Changes to a nanobody at the surface of a bacterial nucleotidyltransferase domain

The target is a nucleotidyltransferase domain-containing protein from Bacteria, and the sequence given may be one domain of it. Enzymes of this family transfer a nucleotide onto a substrate. The binder is a nanobody of 120 residues, numbered sequentially along the chain. All structures and binding outcomes here are computer predictions, not measurements, and whether any of these designs really binds is unknown.

Target sequence: MESENKNLLKLKELVTGFLKDEKVTILVFGSRARKENLPFSDVDIGIMPHNGFSDIKLALLREKIEDSSIPYKVDIVNLAEVSQGFRKEVLKDAVIWKD

Starting nanobody sequence: QVQLQESGGGSVQAGGSLRLSCVASGSISSLLMVDWYRQAPGKQRELVAGILNIGITYYGDFVKGRFTISRDNAKNTVYLQMDSLKPEDTAVYYCAASSADPADGDKDYWGHGTQVTVSS

Predicted starting complex, target first:
């Protein structure tokens, strides 16, 4: 339990730090946002870019997470590039990490 | 049920500006999000910009700070201010929305589209 909370905080700090100079909103969605997750469940992260967002920057973030000690599978999506329907579903229950 | 009507399209020289308007038949505050999409001939439709009912905005990567989305709840309208226009911005621009009210179901609403033509 302590290590689970520490790992999620570590992930949040890694993602928000990596994106600190980007004009984006960072969201968590899916089962973790609804507090319906199992301890080992994936973490779903959404990025809402306020001024565009490079696919290269997104790939570098994924690589940084993969090289870290974070024990979750982390799915990261650019919410400006998904379907309108998917964006709608994400936003029903999303939790904001960075605004 | 929501109906969307775009206006403000037209022809402009490169470097010019246009403001598109999307008027909704219901209150725009009841819409979860309102988006602008565009589609040029032979290209896939792509997101230009969007705005959430809570005020968060987002933009496609190609915009690069040239466009600004905003809303005016009193006029029930979402605007797309387009500055520094390029010939590559030539397309039909569509307004689209999703309802925040679960009673409306999961329907997406689309406007008819407005033509933007940018000449060199």

The site on the target combines a helical face (Gln84, Arg87, Lys88 and Leu91), a strand edge (Met48 and Pro49), and loops that include His50, Asn51, Gly52, Phe53, Ser54 and Ala80. It therefore offers positive charge beside greasy patches. In the starting model, the binder's CDR1 places Leu32, Met33 and Asp35 against the helix, with Asp35 in a salt bridge to the target's Arg87. CDR2 lies along the strand and loops through Leu52, Thr57, Tyr58 and Tyr59. CDR3 reaches the helix through Ser98 and Asp106.

The first candidate carries L52D/Y58R/S98D. In the starting design, Leu52 packs against the target's Met48 and Leu91, Tyr58 covers the target's Met48, Pro49 and Arg87, and Ser98 hydrogen-bonds to the target's Gln84 and rests on its Lys88. The L52D/Y58R/S98D variant's grip on the target is predicted to be much looser than before, so the starting design remains the running best. The model gives no reliable placement for the new side chains. A likely cost is charge in place of greasy and aromatic surface, with Arg58 also repelling the target's Arg87.

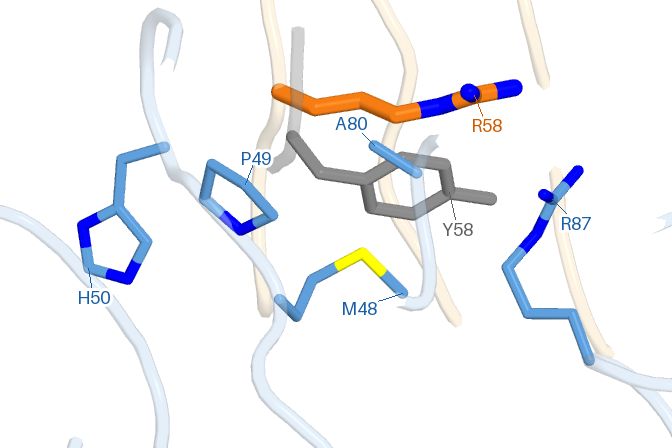
Close-up of Y58R with the target's Met48, Pro49, His50, Ala80 and Arg87, the old side chain in gray, the new one in orange and the target's residues in blue. The close-ups each come from a single predicted structure, whose polar contacts are dashed; the text goes by what most predictions agree on, which may be fewer bonds.

The next candidate changes CDR3 alone, with S98A/A103G/K107A. Ser98 has the contacts just described, Ala103 has no steady contact, and Lys107 only grazes the target's Lys88. Variant S98A/A103G/K107A, scored against the target: a predicted gain in affinity. All three changes are carried forward. Ala98 now packs on the target's Gln84, Asp35 gains a hydrogen bond to that same residue, and the backbone of Ser99 bonds to the target's Lys88. Leu52 loses its contact with the target's Met48, and Asp106 its salt bridge with the target's Lys92. Removing a positive charge near Lys88 may help, though the three changes cannot be separated.

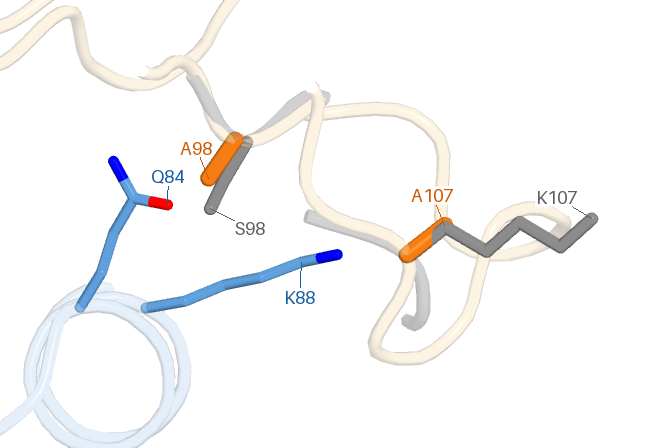
Close-up of S98A and K107A with the target's Gln84 and Lys88.

L32V/Y59R/A98W follows. Leu32 packs on the target's Lys88 and Leu91; Tyr59 shares a backbone-to-backbone hydrogen bond with the target's Pro49 and lies on its His50; Ala98 sits on the target's Gln84. Provided L32V/Y59R/A98W is present, the binder's hold on the target is expected to loosen greatly, and the running best stands. No dependable pose shows where the new residues go. The large ring of Trp98 may be too bulky where alanine sat.

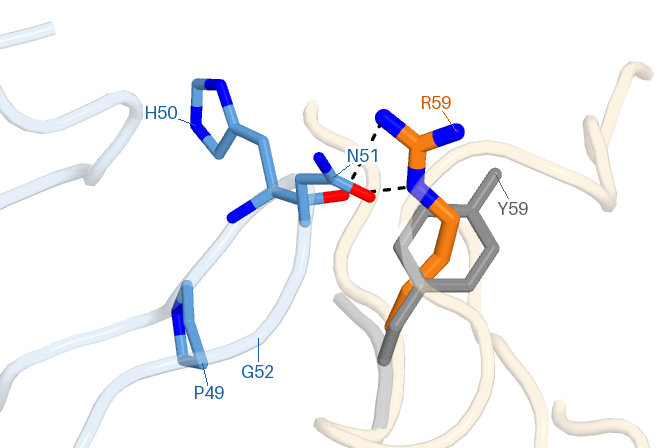
Close-up of Y59R with the target's Pro49, His50, Asn51 and Gly52.

The candidate Y58R/Y59F/D101G alters both CDR2 tyrosines, whose contacts are as before, and Asp101 in CDR3, which only brushes the target's Lys88. Against the running best, Y58R/Y59F/D101G likely loses on binding, by a wide predicted margin, and is dropped. The new contacts cannot be read with confidence. Arg58 again sets positive charge against the target's Arg87, which may contribute, while D101G removes a negative charge near Lys88.

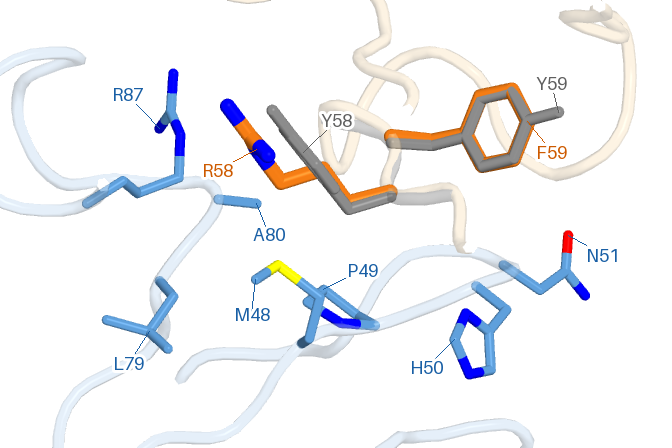
Close-up of Y58R and Y59F, the variant laid onto the earlier design's pose, with the target's Met48, Pro49, His50, Asn51, Leu79, Ala80 and Arg87.

In S29L/A98D/A100S, Ser29 of CDR1 and Ala100 of CDR3 have no steady contact, while Ala98 packs on the target's Gln84. The S29L/A98D/A100S variant's grip on the target is predicted to be looser than before, and the running best is kept. Yet Asp98 packs on the target's Gln84 and Lys88 and forms a salt bridge with the latter, and Leu52 regains the target's Met48. The backbone bond from Thr57 to the target's His50 disappears, which may be part of the cost; the contacts do not otherwise explain the loss.

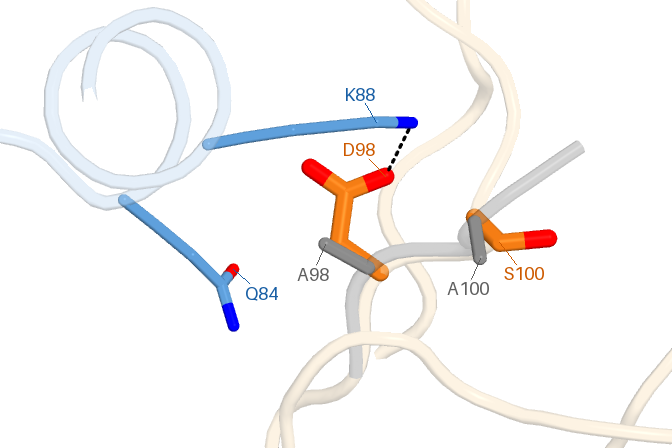
Close-up of A98D and A100S with the target's Gln84 and Lys88.

Y58D/S99E/D108G comes next. Tyr58 covers the target's Met48, Pro49 and Arg87, the backbone of Ser99 bonds to the target's Lys88, and Asp108 slightly touches the target's Gln84. Variant Y58D/S99E/D108G, scored against the target: a large predicted loss in affinity. It is not carried forward, and its interface is not modelled reliably. Asp58 could suit the target's Arg87 by charge, but it lacks the aromatic surface that Tyr58 lays over Met48 and Pro49, a plausible reason for the drop.

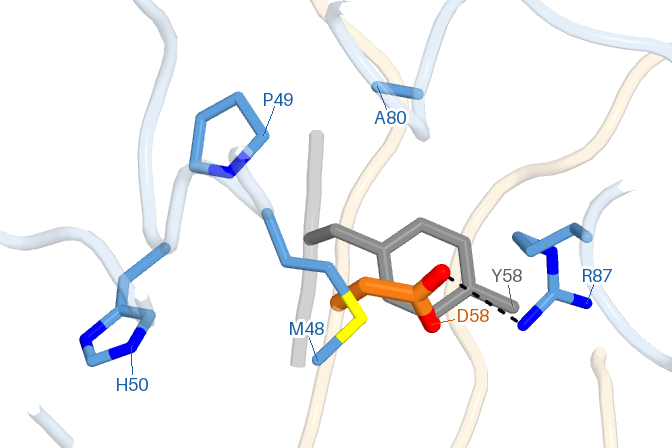
Close-up of Y58D with the target's Met48, Pro49, His50, Ala80 and Arg87.

In L52Y/Y59V/D108T, Leu52 packs on the target's Leu91, Tyr59 holds the target's Pro49 and His50, and Asp108 has its slight touch on the target's Gln84. Provided L52Y/Y59V/D108T is present, the binder's hold on the target is predicted to loosen greatly, so the running best is unchanged. The modelled pose is too uncertain to assign contacts. Val59 offers less surface to the target's His50 and no aromatic ring, which may matter.

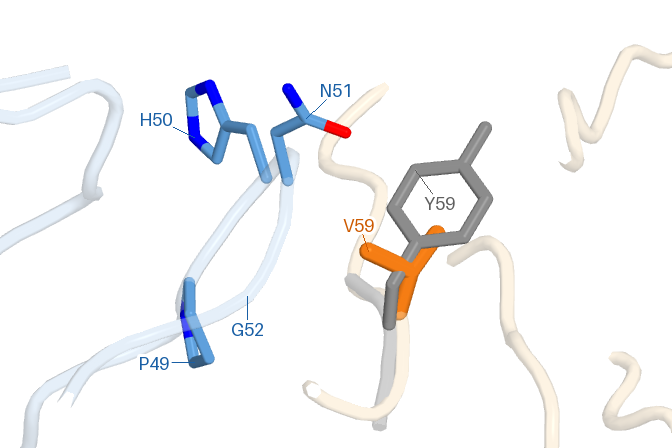
Close-up of Y59V with the target's Pro49, His50, Asn51 and Gly52.

D35L/T57N/Y59D touches CDR1 and CDR2. Asp35 hydrogen-bonds to the target's Gln84 and forms a salt bridge with its Arg87, the backbone of Thr57 bonds to the target's His50, and Tyr59 is placed as before. Against the running best, D35L/T57N/Y59D likely loses on binding, and the predicted loss is large. It is set aside, with no trustworthy new contacts. Leu35 cannot answer the positive charge of Arg87, which probably contributes.

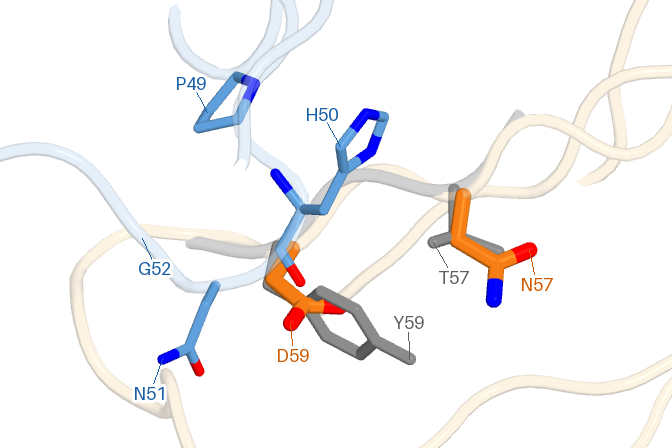
Close-up of Y59D and T57N, the variant laid onto the earlier design's pose, with the target's Pro49, His50, Asn51 and Gly52.

M33Y/Y59L/A97K alters one residue in each CDR. Met33 packs on the target's Gln84, Arg87 and Lys88, Tyr59 on its His50, and Ala97 of CDR3 barely meets its Gln84. The M33Y/Y59L/A97K variant's grip on the target is predicted to be much looser than before, and the running best stays. The model does not settle on a clear pose. Lys97 adds positive charge close to a helix that already carries Arg87 and Lys88, a likely source of repulsion.

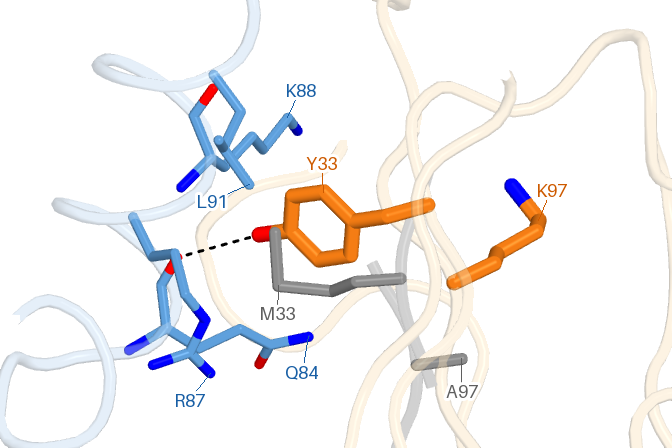
Close-up of M33Y and A97K with the target's Gln84, Arg87, Lys88 and Leu91.

A98F/A100S/A107K returns to CDR3, where Ala98 packs on the target's Gln84 and neither Ala100 nor Ala107 has a steady contact. Variant A98F/A100S/A107K, scored against the target: a large predicted loss in affinity. None of it is kept, and the new contacts are unresolved. Phe98 is much bulkier than alanine, and Lys107 restores a positive charge near the target's Lys88; either may contribute.

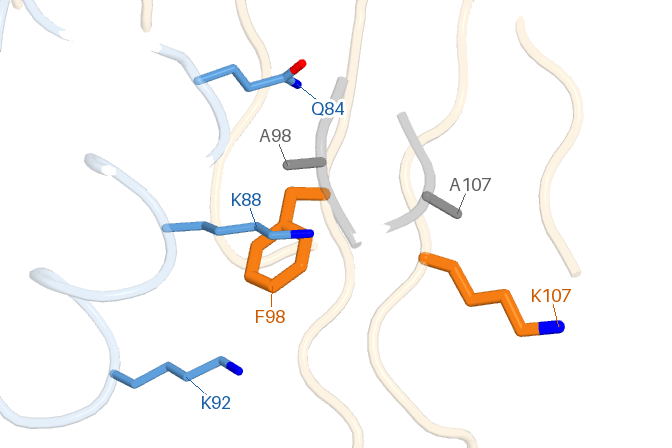
Close-up of A98F and A107K with the target's Gln84, Lys88 and Lys92.

In L32F/I54T/A98L, Leu32 packs on the target's Lys88 and Leu91, Ile54 of CDR2 touches nothing steadily, and Ala98 packs on the target's Gln84. Provided L32F/I54T/A98L is present, the binder's hold on the target is expected to loosen, and the running best stands. Phe32 keeps both of leucine's contacts, Leu98 adds the target's Lys88, and Asp106 gains a salt bridge with that lysine. The contacts thus offer no explanation for the predicted loss.

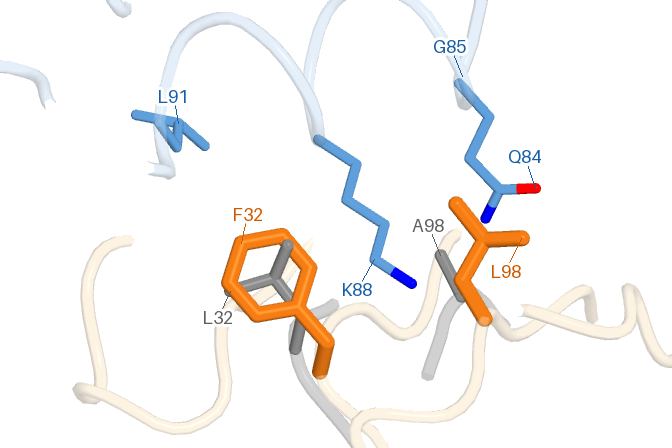
Close-up of L32F and A98L with the target's Gln84, Gly85, Lys88 and Leu91.

For L32R/D35F/I56V, Leu32 and Asp35 hold the helix as described, and Ile56 of CDR2 packs on the target's Thr25. Against the running best, L32R/D35F/I56V likely loses on binding, heavily so in the prediction. It goes no further, and no firm pose is available. Arg32 brings positive charge towards the target's Lys88 while Phe35 removes the negative charge facing Arg87, a poor electrostatic exchange that may underlie the loss.

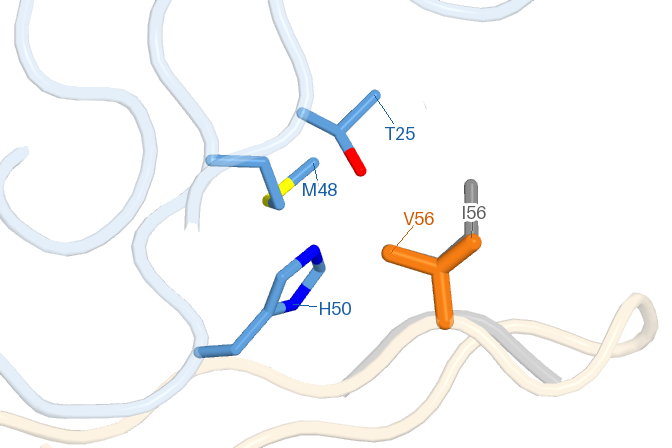
Close-up of I56V, the variant laid onto the earlier design's pose, with the target's Thr25, Met48 and His50.

S29L/I56T/A100E alters Ile56, which packs on the target's Thr25, and two residues without steady contacts, Ser29 and Ala100. The S29L/I56T/A100E variant's grip on the target is predicted to be tighter than before, and all three changes join the running best. Thr56 only grazes the target's Met48 and His50, and Leu29 and Glu100 remain without steady contacts. Asp61 newly packs on the target's Ser54, but Tyr37 loses its hydrogen bond to the target's Arg87 and Gly65 its backbone bond to Asn51. These contacts do not clearly account for the gain.

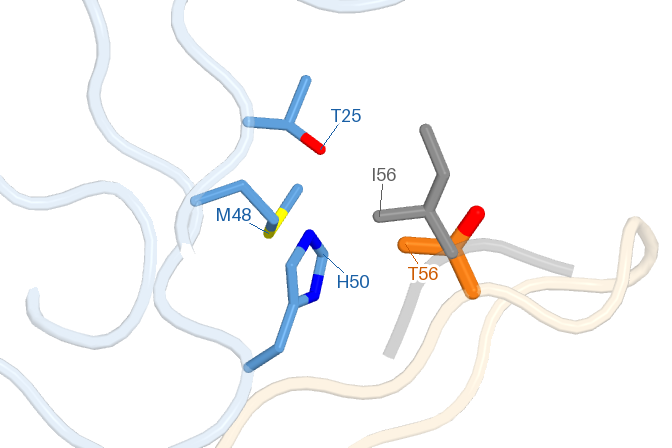
Close-up of I56T with the target's Thr25, Met48 and His50.

A96G/S99Y/G105F works along CDR3. The backbones of Ala96 and Ser99 bond to the target's Gln84 and Lys88 respectively, and Gly105 lightly touches Lys88. Variant A96G/S99Y/G105F, scored against the target: a large predicted loss in affinity. The running best is retained. All three positions keep their contacts, and only Asp61's packing on the target's Ser54 is lost. The bulk of two added aromatic rings may be a burden, but the contacts do not show it.

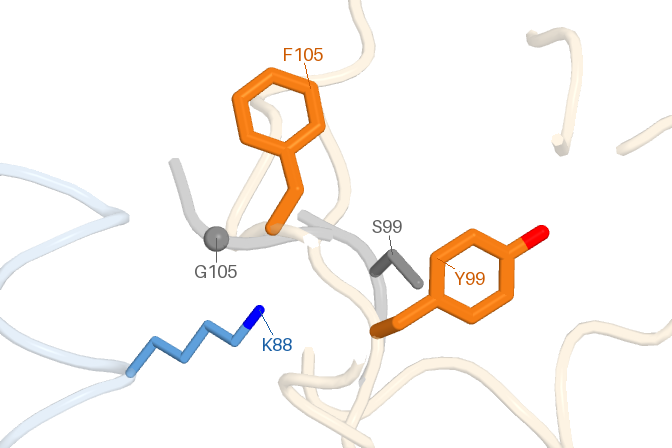
Close-up of G105F and S99Y with the target's Lys88.

D35E/A96T/S99E begins from an Asp35 that packs on and hydrogen-bonds to the target's Gln84 and pairs with its Arg87; Ala96 and Ser99 make the backbone bonds just noted. Provided D35E/A96T/S99E is present, the binder's hold on the target is predicted to loosen greatly, so it is dropped. Glu35 keeps the hydrogen bond and salt bridge but not the packing, Thr96 still bonds to Gln84, and Glu99 loses the bond to Lys88. Tyr37 gains contacts with Gln84 and Arg87, while Tyr58 loses its hydrogen bond to Arg87. Since Glu35 keeps the charge, its greater length may be what disturbs the fit.

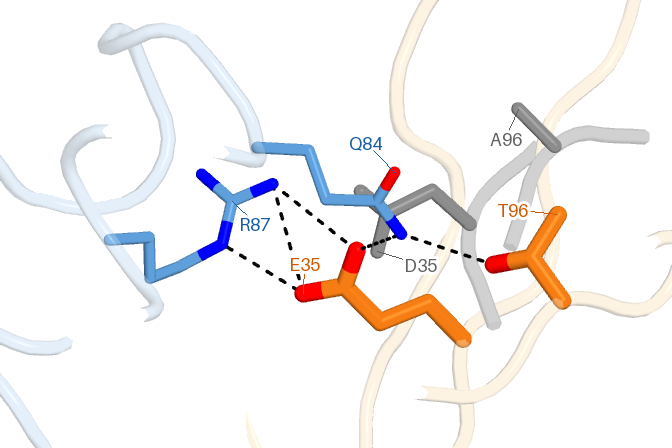
Close-up of D35E and A96T with the target's Gln84 and Arg87.

In L32M/L52F/G105S, Leu32 packs on the target's Lys88, Leu52 on its Leu91, and Gly105 lightly touches Lys88. Against the running best, L32M/L52F/G105S likely loses on binding, by a large predicted margin, and is not adopted. Met32 nevertheless reaches both Lys88 and Leu91, Phe52 packs on Met48 and Leu91, Ser105 grazes Gly85 and Lys88, and Tyr37 regains its hydrogen bond to Arg87. More contacts accompany a worse prediction, and nothing in them says why.

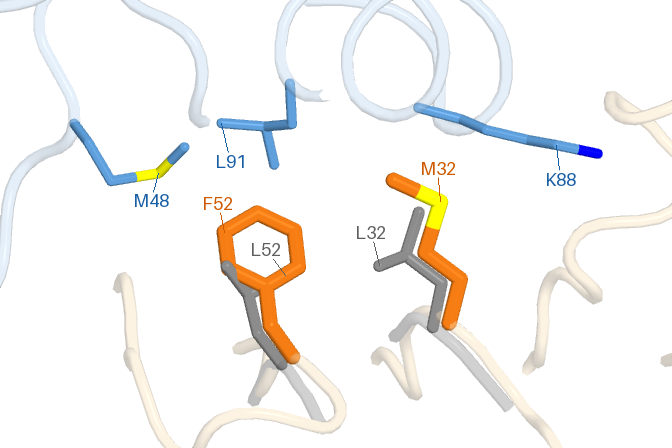
Close-up of L52F and L32M with the target's Met48, Lys88 and Leu91.

D35N/Y58F/D104R makes two close substitutions and one drastic one. Asp35 is as before, Tyr58 packs on the target's Met48, Pro49, Ala80 and Arg87 and hydrogen-bonds to Arg87, and Asp104 of CDR3 barely reaches Lys88. The D35N/Y58F/D104R variant's grip on the target is predicted to be much looser than before, and the running best holds its place. The pose is not dependable. Asn35 and Arg104 both shift the charge balance unfavorably beside a positive helix, and Phe58 lacks the hydroxyl; any of these may contribute.

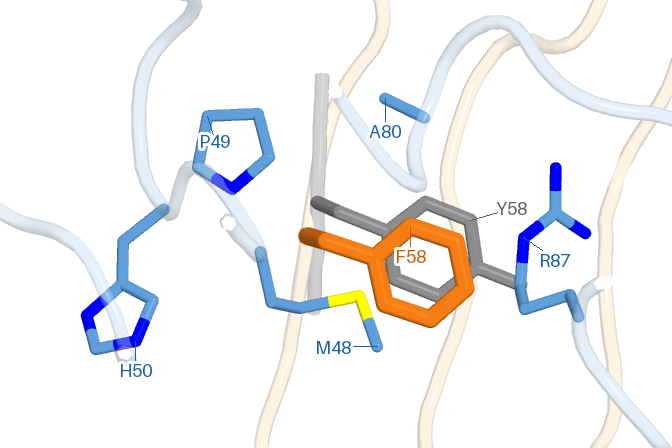
Close-up of Y58F with the target's Met48, Pro49, His50, Ala80 and Arg87.

I54T/A97G/G105D changes residues at the margin: Ile54 has no steady contact, Ala97 barely touches the target's Gln84, and Gly105 barely touches its Lys88. Variant I54T/A97G/G105D, scored against the target: a predicted gain in affinity. All three changes are carried forward. Thr54 still has no steady contact, Gly97 keeps its slight touch, and Asp105 loses the one to Lys88. Direct contacts therefore do not explain the gain, though a negative charge in the neighborhood of Lys88 may be favorable.

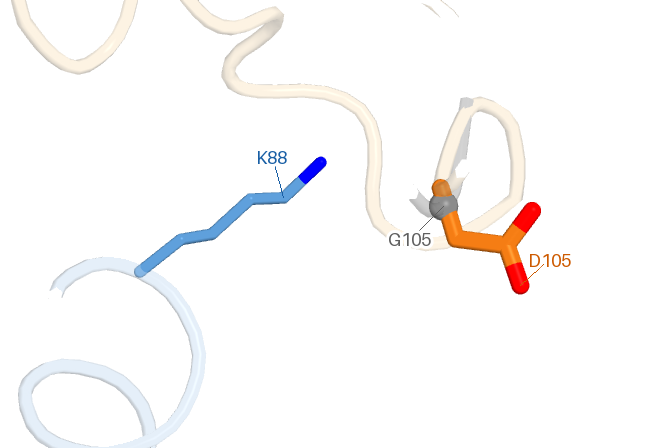
Close-up of G105D with the target's Lys88.

Y59I/A96L/G97S starts from Tyr59 on the target's Pro49 and His50, Ala96 bonded through its backbone to Gln84, and Gly97 lightly touching Gln84. Provided Y59I/A96L/G97S is present, the binder's hold on the target is expected to loosen greatly, and the running best is kept. Ile59 retains the backbone bond to Pro49, adds one to Gly52 and packs on Asn51, while Leu96 keeps its bond and also packs on Gln84. Asp61 loses Ser54, and Asp101 its backbone bond to Lys88. The missing aromatic ring at 59 may matter more than the backbone bonds that remain.

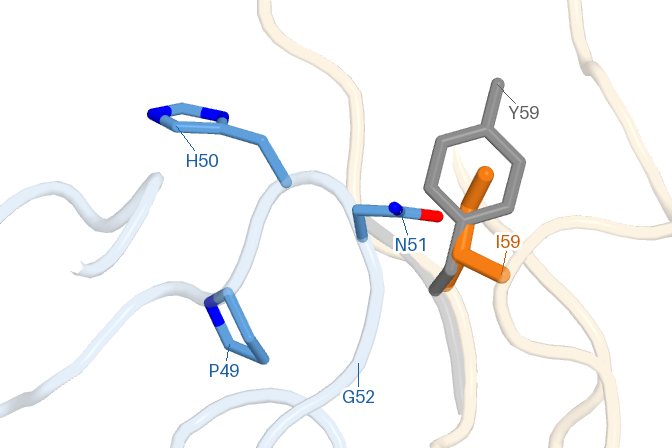
Close-up of Y59I with the target's Pro49, His50, Asn51 and Gly52.

The overall best is thus the candidate that added I54T/A97G/G105D to the two earlier sets of gains. It is predicted to bind far better than the starting design, with moderate confidence in its modelled interface.

Final nanobody sequence: QVQLQESGGGSVQAGGSLRLSCVASGSILSLLMVDWYRQAPGKQRELVAGILNTGTTYYGDFVKGRFTISRDNAKNTVYLQMDSLKPEDTAVYYCAGASEDPGDDDADYWGHGTQVTVSS

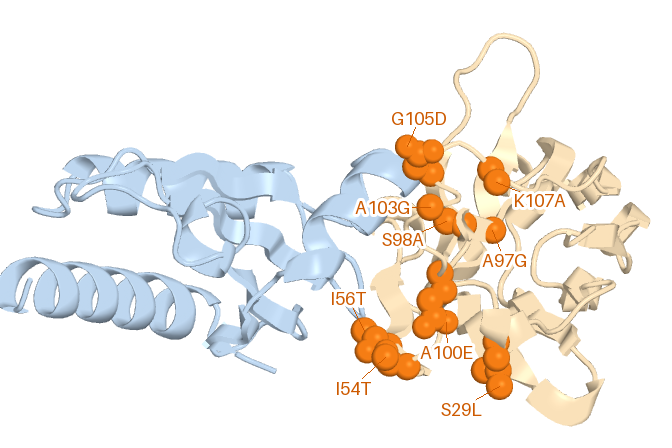
The whole final complex, with the target in pale blue, the binder in pale orange and the side chains that differ from the start shown as orange spheres.

Taken together, the predictions favor a binder that answers the target's positive helix with acid and its strand edge with aromatic surface. Position 35 favors aspartate, facing the target's Arg87 and Gln84: leucine, phenylalanine, asparagine and even glutamate all appear in much weaker candidates. Position 58 favors tyrosine, whose ring covers Met48 and Pro49 and whose hydroxyl can hydrogen-bond; arginine, aspartate and phenylalanine all accompany large losses. Tyrosine is likewise favored at 59, where six different replacements fare badly. Leucine at 32 and 52 and methionine at 33 supply greasy contact, and no tested substitute improves the prediction. These substitutions always came in company, so the share of each remains uncertain.

In CDR3, the predictions favor a small residue at 98, where alanine belongs to a gain and aspartate, leucine, phenylalanine and tryptophan to losses. Alanine at 96 and serine at 99 are best left alone, as their backbones bond to the target's Gln84 and Lys88. Added lysine or arginine facing the helix is best avoided, and so is bulk at 98. Acid near Lys88 is no sure remedy: Asp105 belongs to a gain, but Asp98 and Glu99 belong to losses. Nor is a longer list of contacts a reliable guide, since several candidates gain contacts and are still predicted to bind less well.